Reshaping a nanobody against a DUF6894 protein

The starting design is a nanobody with no settled place on its target, a DUF6894 domain-containing protein from Alphaproteobacteria. All structures and outcomes here are computed rather than measured, with each change judged by how its predicted interface fares.

Target sequence: MNRFYFHIVDGQFVRDEEGQEFPGLEEAKAEAIAAARSIMREAIWAGRLPLNEGIQITDGNGTVLMTVPFRDAITIEE

Starting nanobody: QWQLVESGGGLVQAGGSLRLSCTASGFTVSDNPVGWYRQTAGNEREWVAWISAPGDLDYADSVKGRFTISRDNAKNTVYLQMNSLKPEDTAVYYCAALVFNPDTFTLRRYWGQGTPVTVSS

Here is the predicted structure of the unmutated complex.
Amino acid sequence: MNRFYFHIVDGQFVRDEEGQEFPGLEEAKAEAIAAARSIMREAIWAGRLPLNEGIQITDGNGTVLMTVPFRDAITIEE
Amino acid sequence: QWQLVESGGGLVQAGGSLRLSCTASGFTVSDNPVGWYRQTAGNEREWVAWISAPGDLDYADSVKGRFTISRDNAKNTVYLQMNSLKPEDTAVYYCAALVFNPDTFTLRRYWGQGTPVTVSS
């Protein structure tokens, strides 16, 4: 189990000071996708679509492990 | 089949008023954000006004104080009351909705056919 931190970036910056433990980065990525979707559901309800923002996953030293863009967590059909 | 149908456009003198209607079928206007855009020849569609699912309102600066968006949930209809019209308000007005499917996490934008508004001097 390792502690991962989930920051909102590329728009409003919101730092995750608490973190959450997962067995590995694959599980942390799944959580980041769920978080991005939760944020987007609320934004869509309000009439906004913040596709340029994302969730940045770091370790406890602040090392950036990956970034999950909001645009990758939603399907847009035209 | 999800559809938006606009009505209420026409010819009006500057300083006059028009009320546009947008009636939805296949989805509910109170569950989805709905708004108005307008387009002049050779230009991209310009956002005008928006009503969110919970009912929060927002307007483009060029229409604030003159236009009012509202919703009648019983008729599944969104309105745009346009007052103090100016020649620069001349455009084709389009209704649009963002319809979200949470099961597939898929967003689709729907457009109406447009309703022309001409404001003469």

Numbering runs sequentially along each chain, not by an antibody scheme. Each step makes two swaps in the best design so far, called the reference. Swapped residues always belong to the nanobody.

Q: Step 1 puts asparagine in place of Leu107 and lysine in place of Arg108, in the CDR3 loop. Neither old residue has a reliable contact. What happens?

A: The variant scores below the reference and is dropped. It remains unsettled on the target, so contacts cannot explain the decline.

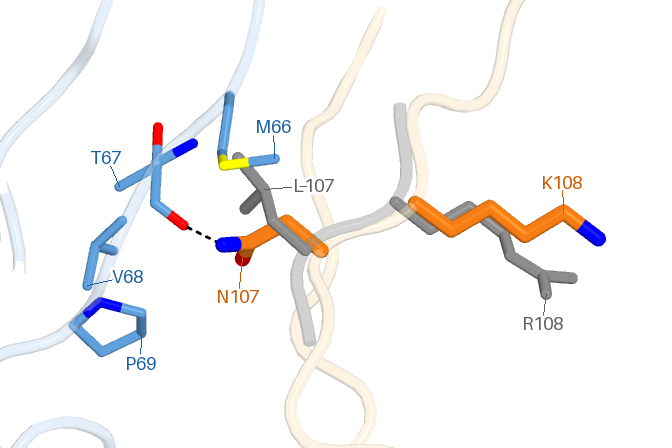
Asparagine for Leu107 and lysine for Arg108 near target Met66 to Pro69, with the old binder laid onto the new pose (old side chains gray, new ones orange, target residues blue). The close-ups each come from a single predicted structure, whose polar contacts are dashed; the description keeps to bonds found in a majority of the models.

Q: What about methionine in place of Ser52, in CDR2, and leucine in place of Phe105, in CDR3, neither of which has a defined partner?

A: The pair is predicted to be deleterious. No dependable pose emerges to show why.

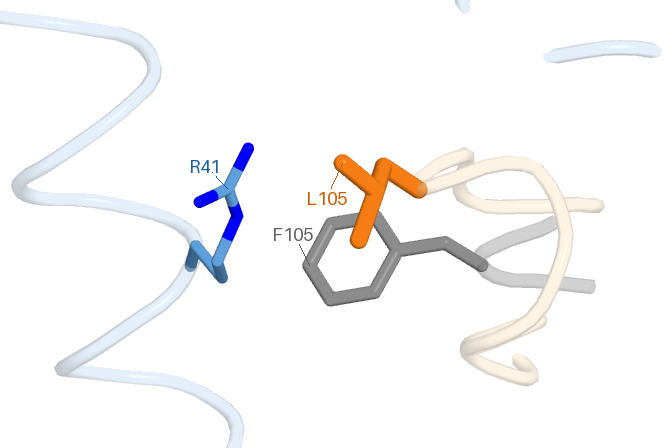
Leucine for Phe105 near target Arg41, with the old binder laid onto the new pose.

Q: Phe105 and Thr106 have no established contacts. How does the design fare with glutamine in place of the first and tyrosine in place of the second?

A: The modelled interaction gets weaker. Placement is still too uncertain to interpret, and the starting design remains the reference.

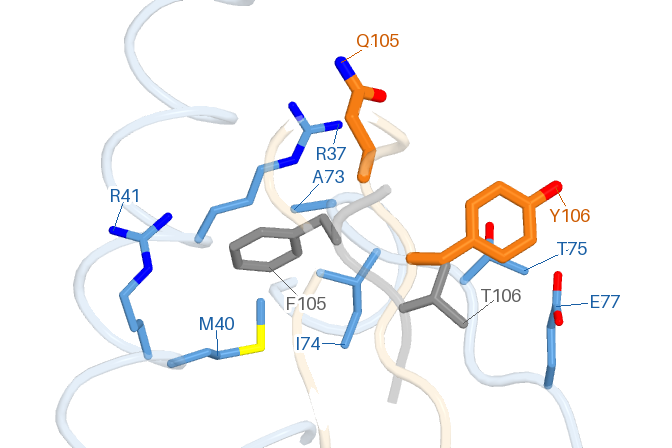
Glutamine for Phe105 and tyrosine for Thr106, with target residues including Arg37, Ile74 and Glu77.

Q: Step 4 tries glutamate in place of Pro102 and isoleucine in place of Thr106, CDR3 residues without clear partners. What follows?

A: The modelled interaction gets stronger, and this becomes the reference. The nanobody now has a defined pose, with Glu102 against target Arg41 and Ile106 against target Glu77. Glutamate may complement the arginine's positive charge, while isoleucine favors the extended backbone suited to lying beside a target strand. Either swap could be responsible.

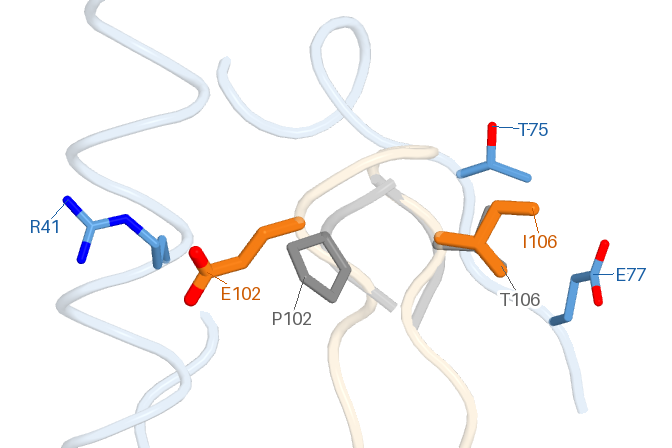
Glutamate for Pro102 and isoleucine for Thr106, with target Arg41, Thr75 and Glu77.

Q: Glu102 meets target Arg41. Leu107 nestles against target Ile44, Leu49 and Ile74, and its backbone hydrogen-bonds to that of target Thr75 and Glu77. What comes of tyrosine in place of Glu102 and asparagine in place of Leu107?

A: The variant scores far below the reference, and its pose becomes uncertain. Polar asparagine probably suits that greasy patch poorly, though losing the charge at 102 may also matter.

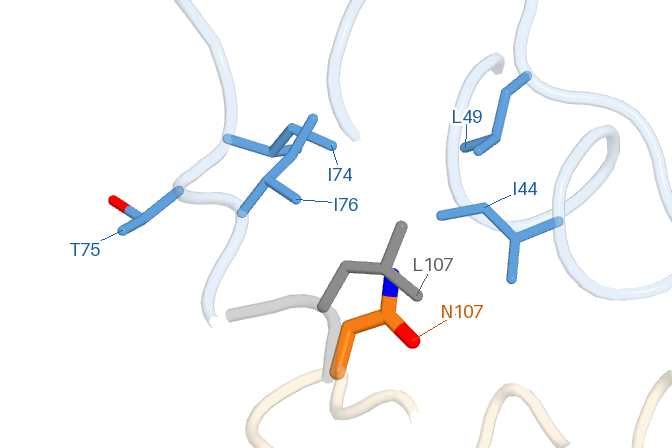
Asparagine for Leu107 near target Ile44, Leu49 and Ile74, with the variant laid onto the earlier pose.

Q: Asp31, in CDR1, grazes target Trp45, while Arg109, in CDR3, brushes target Leu49, Glu77 and Glu78. What is the effect of glutamate in place of Asp31 and serine in place of Arg109?

A: The pair is predicted to be neutral and is not kept. Glu31 still grazes the tryptophan, Ser109 brushes the two glutamates, and nanobody Ile106 picks up target Thr75. Neither old side chain seems to contribute much.

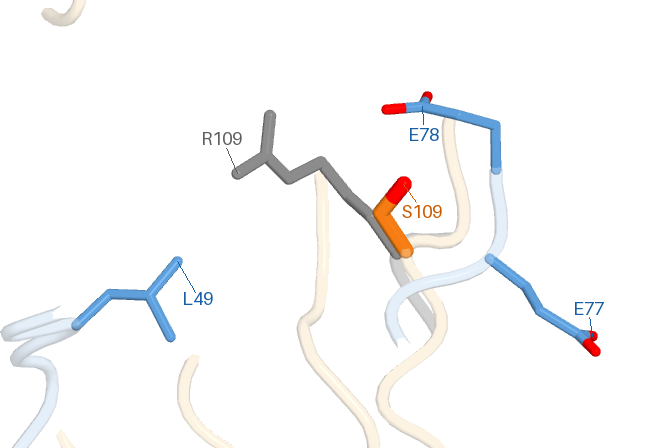
Serine for Arg109, with target Leu49, Glu77 and Glu78.

Q: Ala53, in CDR2, rests on target Trp45 and shares a backbone hydrogen bond with it. Phe105 lies against target Arg37 and Ile74, with a backbone bond to Thr75. What about glutamine in place of Ala53 and leucine in place of Phe105?

A: This design scores below the reference. Gln53 keeps its packing but loses its backbone bond, and Leu105 lets go of target Ile74. Either loss might outweigh a new contact between nanobody Leu98 and target Gly47.

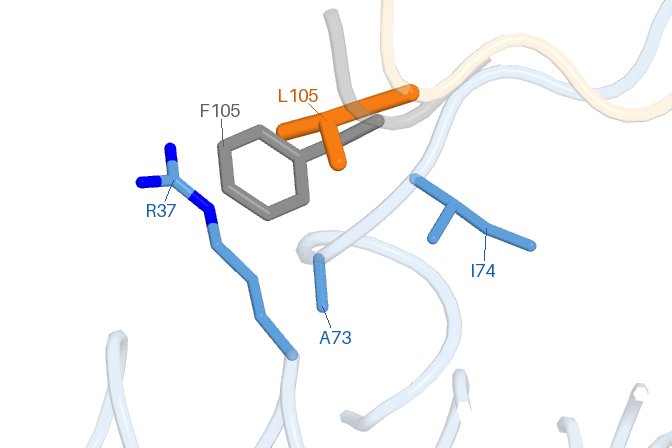
Leucine for Phe105, with target Arg37, Ala73 and Ile74.

Q: In CDR3, Leu98 just reaches target Ile44, and Ile106 leans on target Glu77. How do isoleucine in place of Leu98 and leucine in place of Ile106 fare?

A: The modelled interaction gets much weaker, and no reliable pose remains. Both swaps preserve size and hydrophobicity, so side-chain branching may matter at one or both sites.

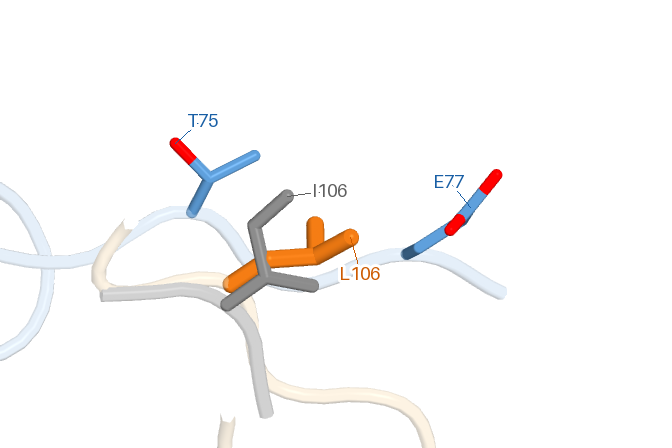
Leucine for Ile106, with target Thr75 and Glu77.

Q: Ile106 and Arg108 both meet target Glu77, the arginine through a salt bridge. What happens with histidine in place of Ile106 and lysine in place of Arg108?

A: The variant scores about level with the reference, which stays. His106 lies against target Thr75 and Glu77 and hydrogen-bonds to the latter, while Lys108 touches that glutamate without a salt bridge. One polar interaction may be compensating for the other.

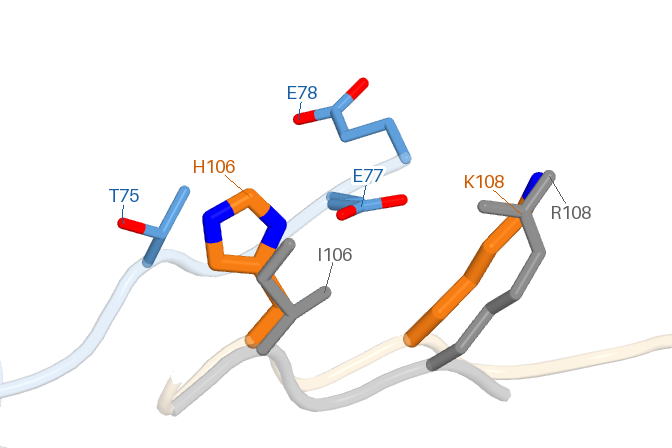
Histidine for Ile106 and lysine for Arg108, with target Thr75, Glu77 and Glu78.

Q: Asp31 and Arg109 still make only their glancing contacts. What about glutamate in place of Asp31 and isoleucine in place of Arg109?

A: The pair is predicted to be beneficial, and both swaps enter the reference. Ile109 forms a backbone hydrogen bond with target Glu77 and rests against Glu78, while nanobody Glu31 has no lasting contact. Nanobody Leu98 settles onto target Ile44 and Gly47, although Leu107 loses target Leu49. Step 6 had the same Glu31, so the difference points to isoleucine, which plausibly helps extend the strand pairing.

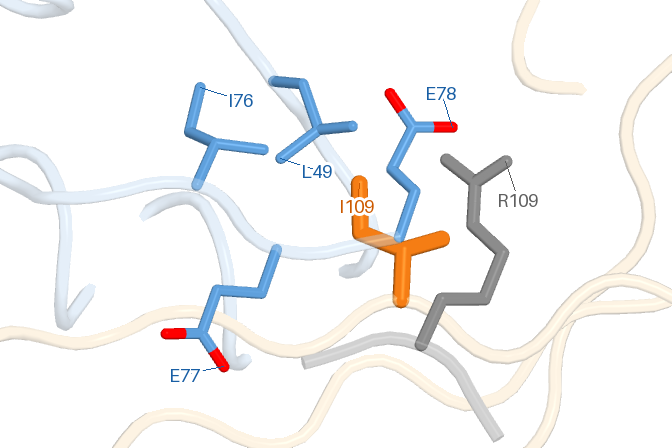
Isoleucine for Arg109, with target Leu49, Ile76, Glu77 and Glu78.

Q: Leu98 now touches target Ile44, Gly47 and Leu49, and Phe100 covers target Arg41, Ile44 and Ile74. What follows from arginine in place of Leu98 and glutamate in place of Phe100?

A: The predicted effect is strongly deleterious, and the nanobody loses its defined placement. Burying two charges against a largely hydrophobic surface is the likely cost.

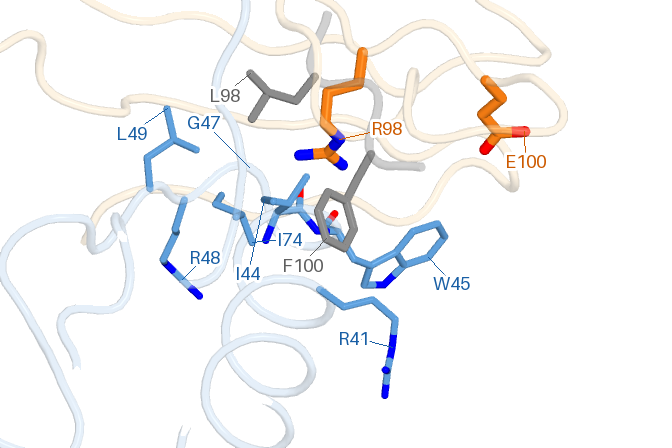
Arginine for Leu98 and glutamate for Phe100 near target Arg41, Ile44, Leu49 and Ile74, with the variant laid onto the earlier pose.

Q: Leu98 has those same partners, and Phe105 sits against target Arg37 and Ile74. How about methionine in place of Leu98 and glutamine in place of Phe105?

A: The modelled interaction weakens. Met98 retains only target Ile44, while Gln105 keeps phenylalanine's partners and backbone bond. Reduced packing at 98 or the missing aromatic ring could account for it.

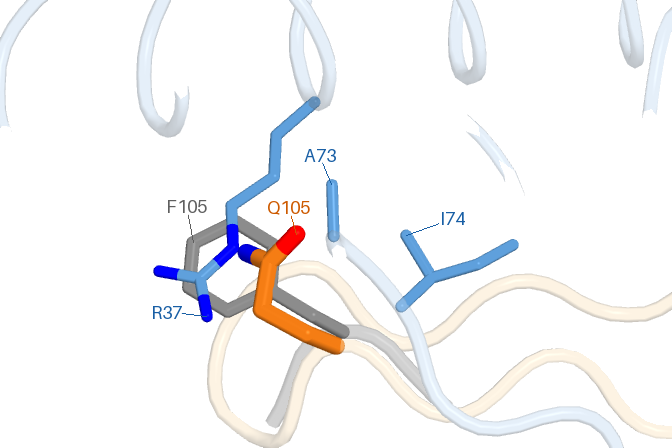
Glutamine for Phe105, with target Arg37, Ala73 and Ile74.

Q: Step 13 pairs glutamine in place of Phe105 with arginine in place of Ile109. The old residues bond to the backbone of target Thr75 and Glu77, respectively. What results?

A: The design scores far below the reference and has no trustworthy pose. The fall is steeper than with the same glutamine in step 12, consistent with Ile109 helping to anchor the loop.

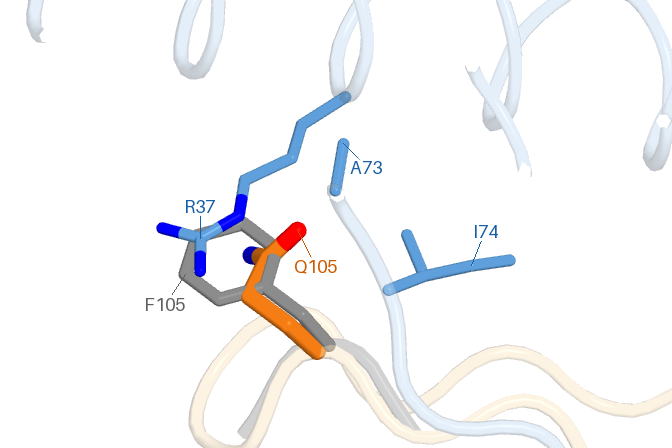
Glutamine for Phe105 beside target Arg37, Ala73 and Ile74.

Q: Ser52 touches target Trp45, and Arg108 makes its salt bridge with target Glu77. What do aspartate in place of Ser52 and leucine in place of Arg108 do?

A: The variant scores above the reference and replaces it. Both new residues touch the same partners as before, and the nanobody's framework Trp47 gains a hydrogen bond to the backbone of target Gly47. The salt bridge appears dispensable, perhaps because water competes for its charges. The new bond may help, but neither swap can be credited alone.

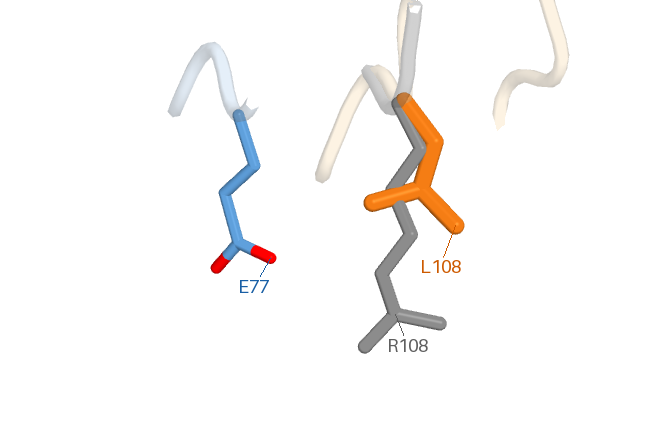
Leucine for Arg108, with target Glu77.

Q: Pro54, in CDR2, presses on target Trp45, and Phe105 on target Arg37. What happens with alanine in place of Pro54 and glycine in place of Phe105?

A: The modelled interaction becomes far weaker. Ala54 hardly reaches the tryptophan, and Gly105 keeps only the backbone bond to target Thr75. Nanobody Tyr37, Trp47 and Trp50 lose their hydrogen bonds to the target backbone. Although nanobody Phe100 and Glu102 gain contacts around target Arg37, the smaller side chains seem to loosen the wider interface.

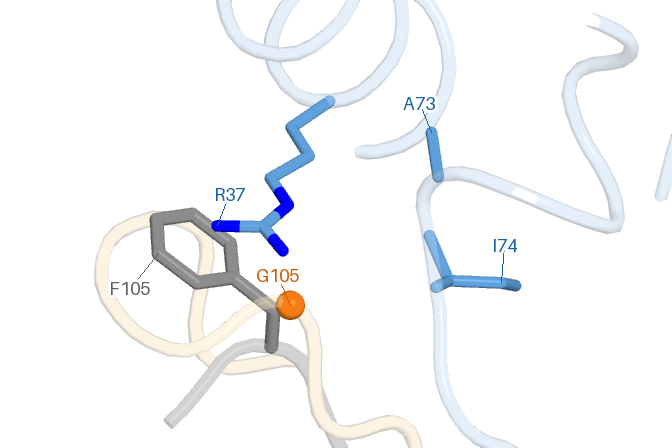
Glycine for Phe105, with target Arg37, Ala73 and Ile74.

Q: Ala53 also rests on target Trp45. What about glycine in place of Ala53, together with glycine in place of Phe105 beside target Arg37?

A: This pair is predicted to be deleterious, though less so than the previous one. Gly53 only skims the tryptophan, and Gly105 again keeps just its backbone bond. The same contacts appear around target Arg37, while nanobody Trp47 loses its hydrogen bond and Leu98 and Leu107 shed some packing. The bonds from nanobody Tyr37 and Trp50 survive, which may explain the smaller decline.

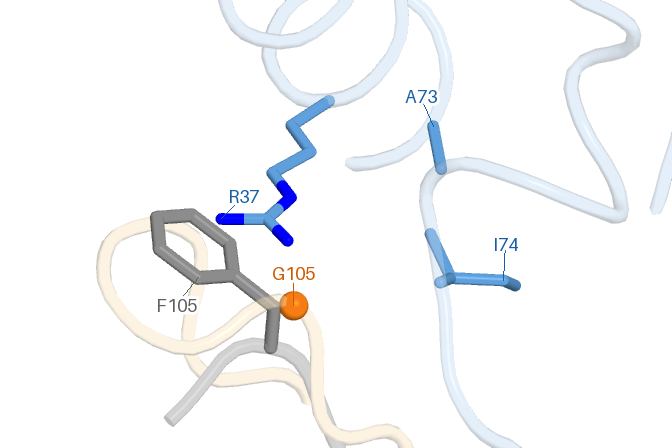
Glycine for Phe105 beside target Arg37, Ala73 and Ile74.

The best design overall comes from step 14. It carries Glu31, Asp52, Glu102, Ile106, Leu108 and Ile109, scores far above the start, and has a confidently predicted interface.

Final nanobody: QWQLVESGGGLVQAGGSLRLSCTASGFTVSENPVGWYRQTAGNEREWVAWIDAPGDLDYADSVKGRFTISRDNAKNTVYLQMNSLKPEDTAVYYCAALVFNEDTFILLIYWGQGTPVTVSS

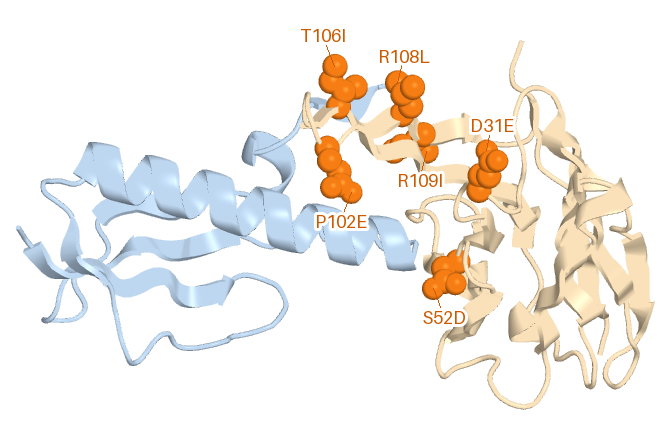
The whole final complex, with the target pale blue, the nanobody pale orange and side chains that differ from the start as orange spheres.

The predictions favor a binder whose CDR3 runs alongside the target's Thr75 to Glu77 strand, making backbone hydrogen bonds from positions 105, 107 and 109. Isoleucine at 109 has the clearest individual support. Position 106 accommodates isoleucine, or histidine alongside Lys108, and 108 needs no positive charge. Hydrophobic Leu98, Phe100 and Leu107 cover the target patch of Ile44, Leu49 and Ile74, while aromatic Phe105 meets target Arg37 and acidic Glu102 meets target Arg41.

Nearby, nanobody Pro33, Asp52, Ala53 and Pro54 cradle target Trp45 with compact side chains. Nanobody Tyr37, Trp47 and Trp50 supply hydrogen bonds to the adjacent target backbone, Asp58 forms a salt bridge with target Arg48, and Trp111 bonds to target Glu78.

Because swaps come in pairs, the warnings are tentative. The predictions disfavor polar or charged residues over the hydrophobic patch, replacing Phe105, and trimming the side chains around target Trp45. Even exchanging leucine and isoleucine at 98 and 106 fares badly, suggesting that this surface needs the right shape as well as the right chemistry.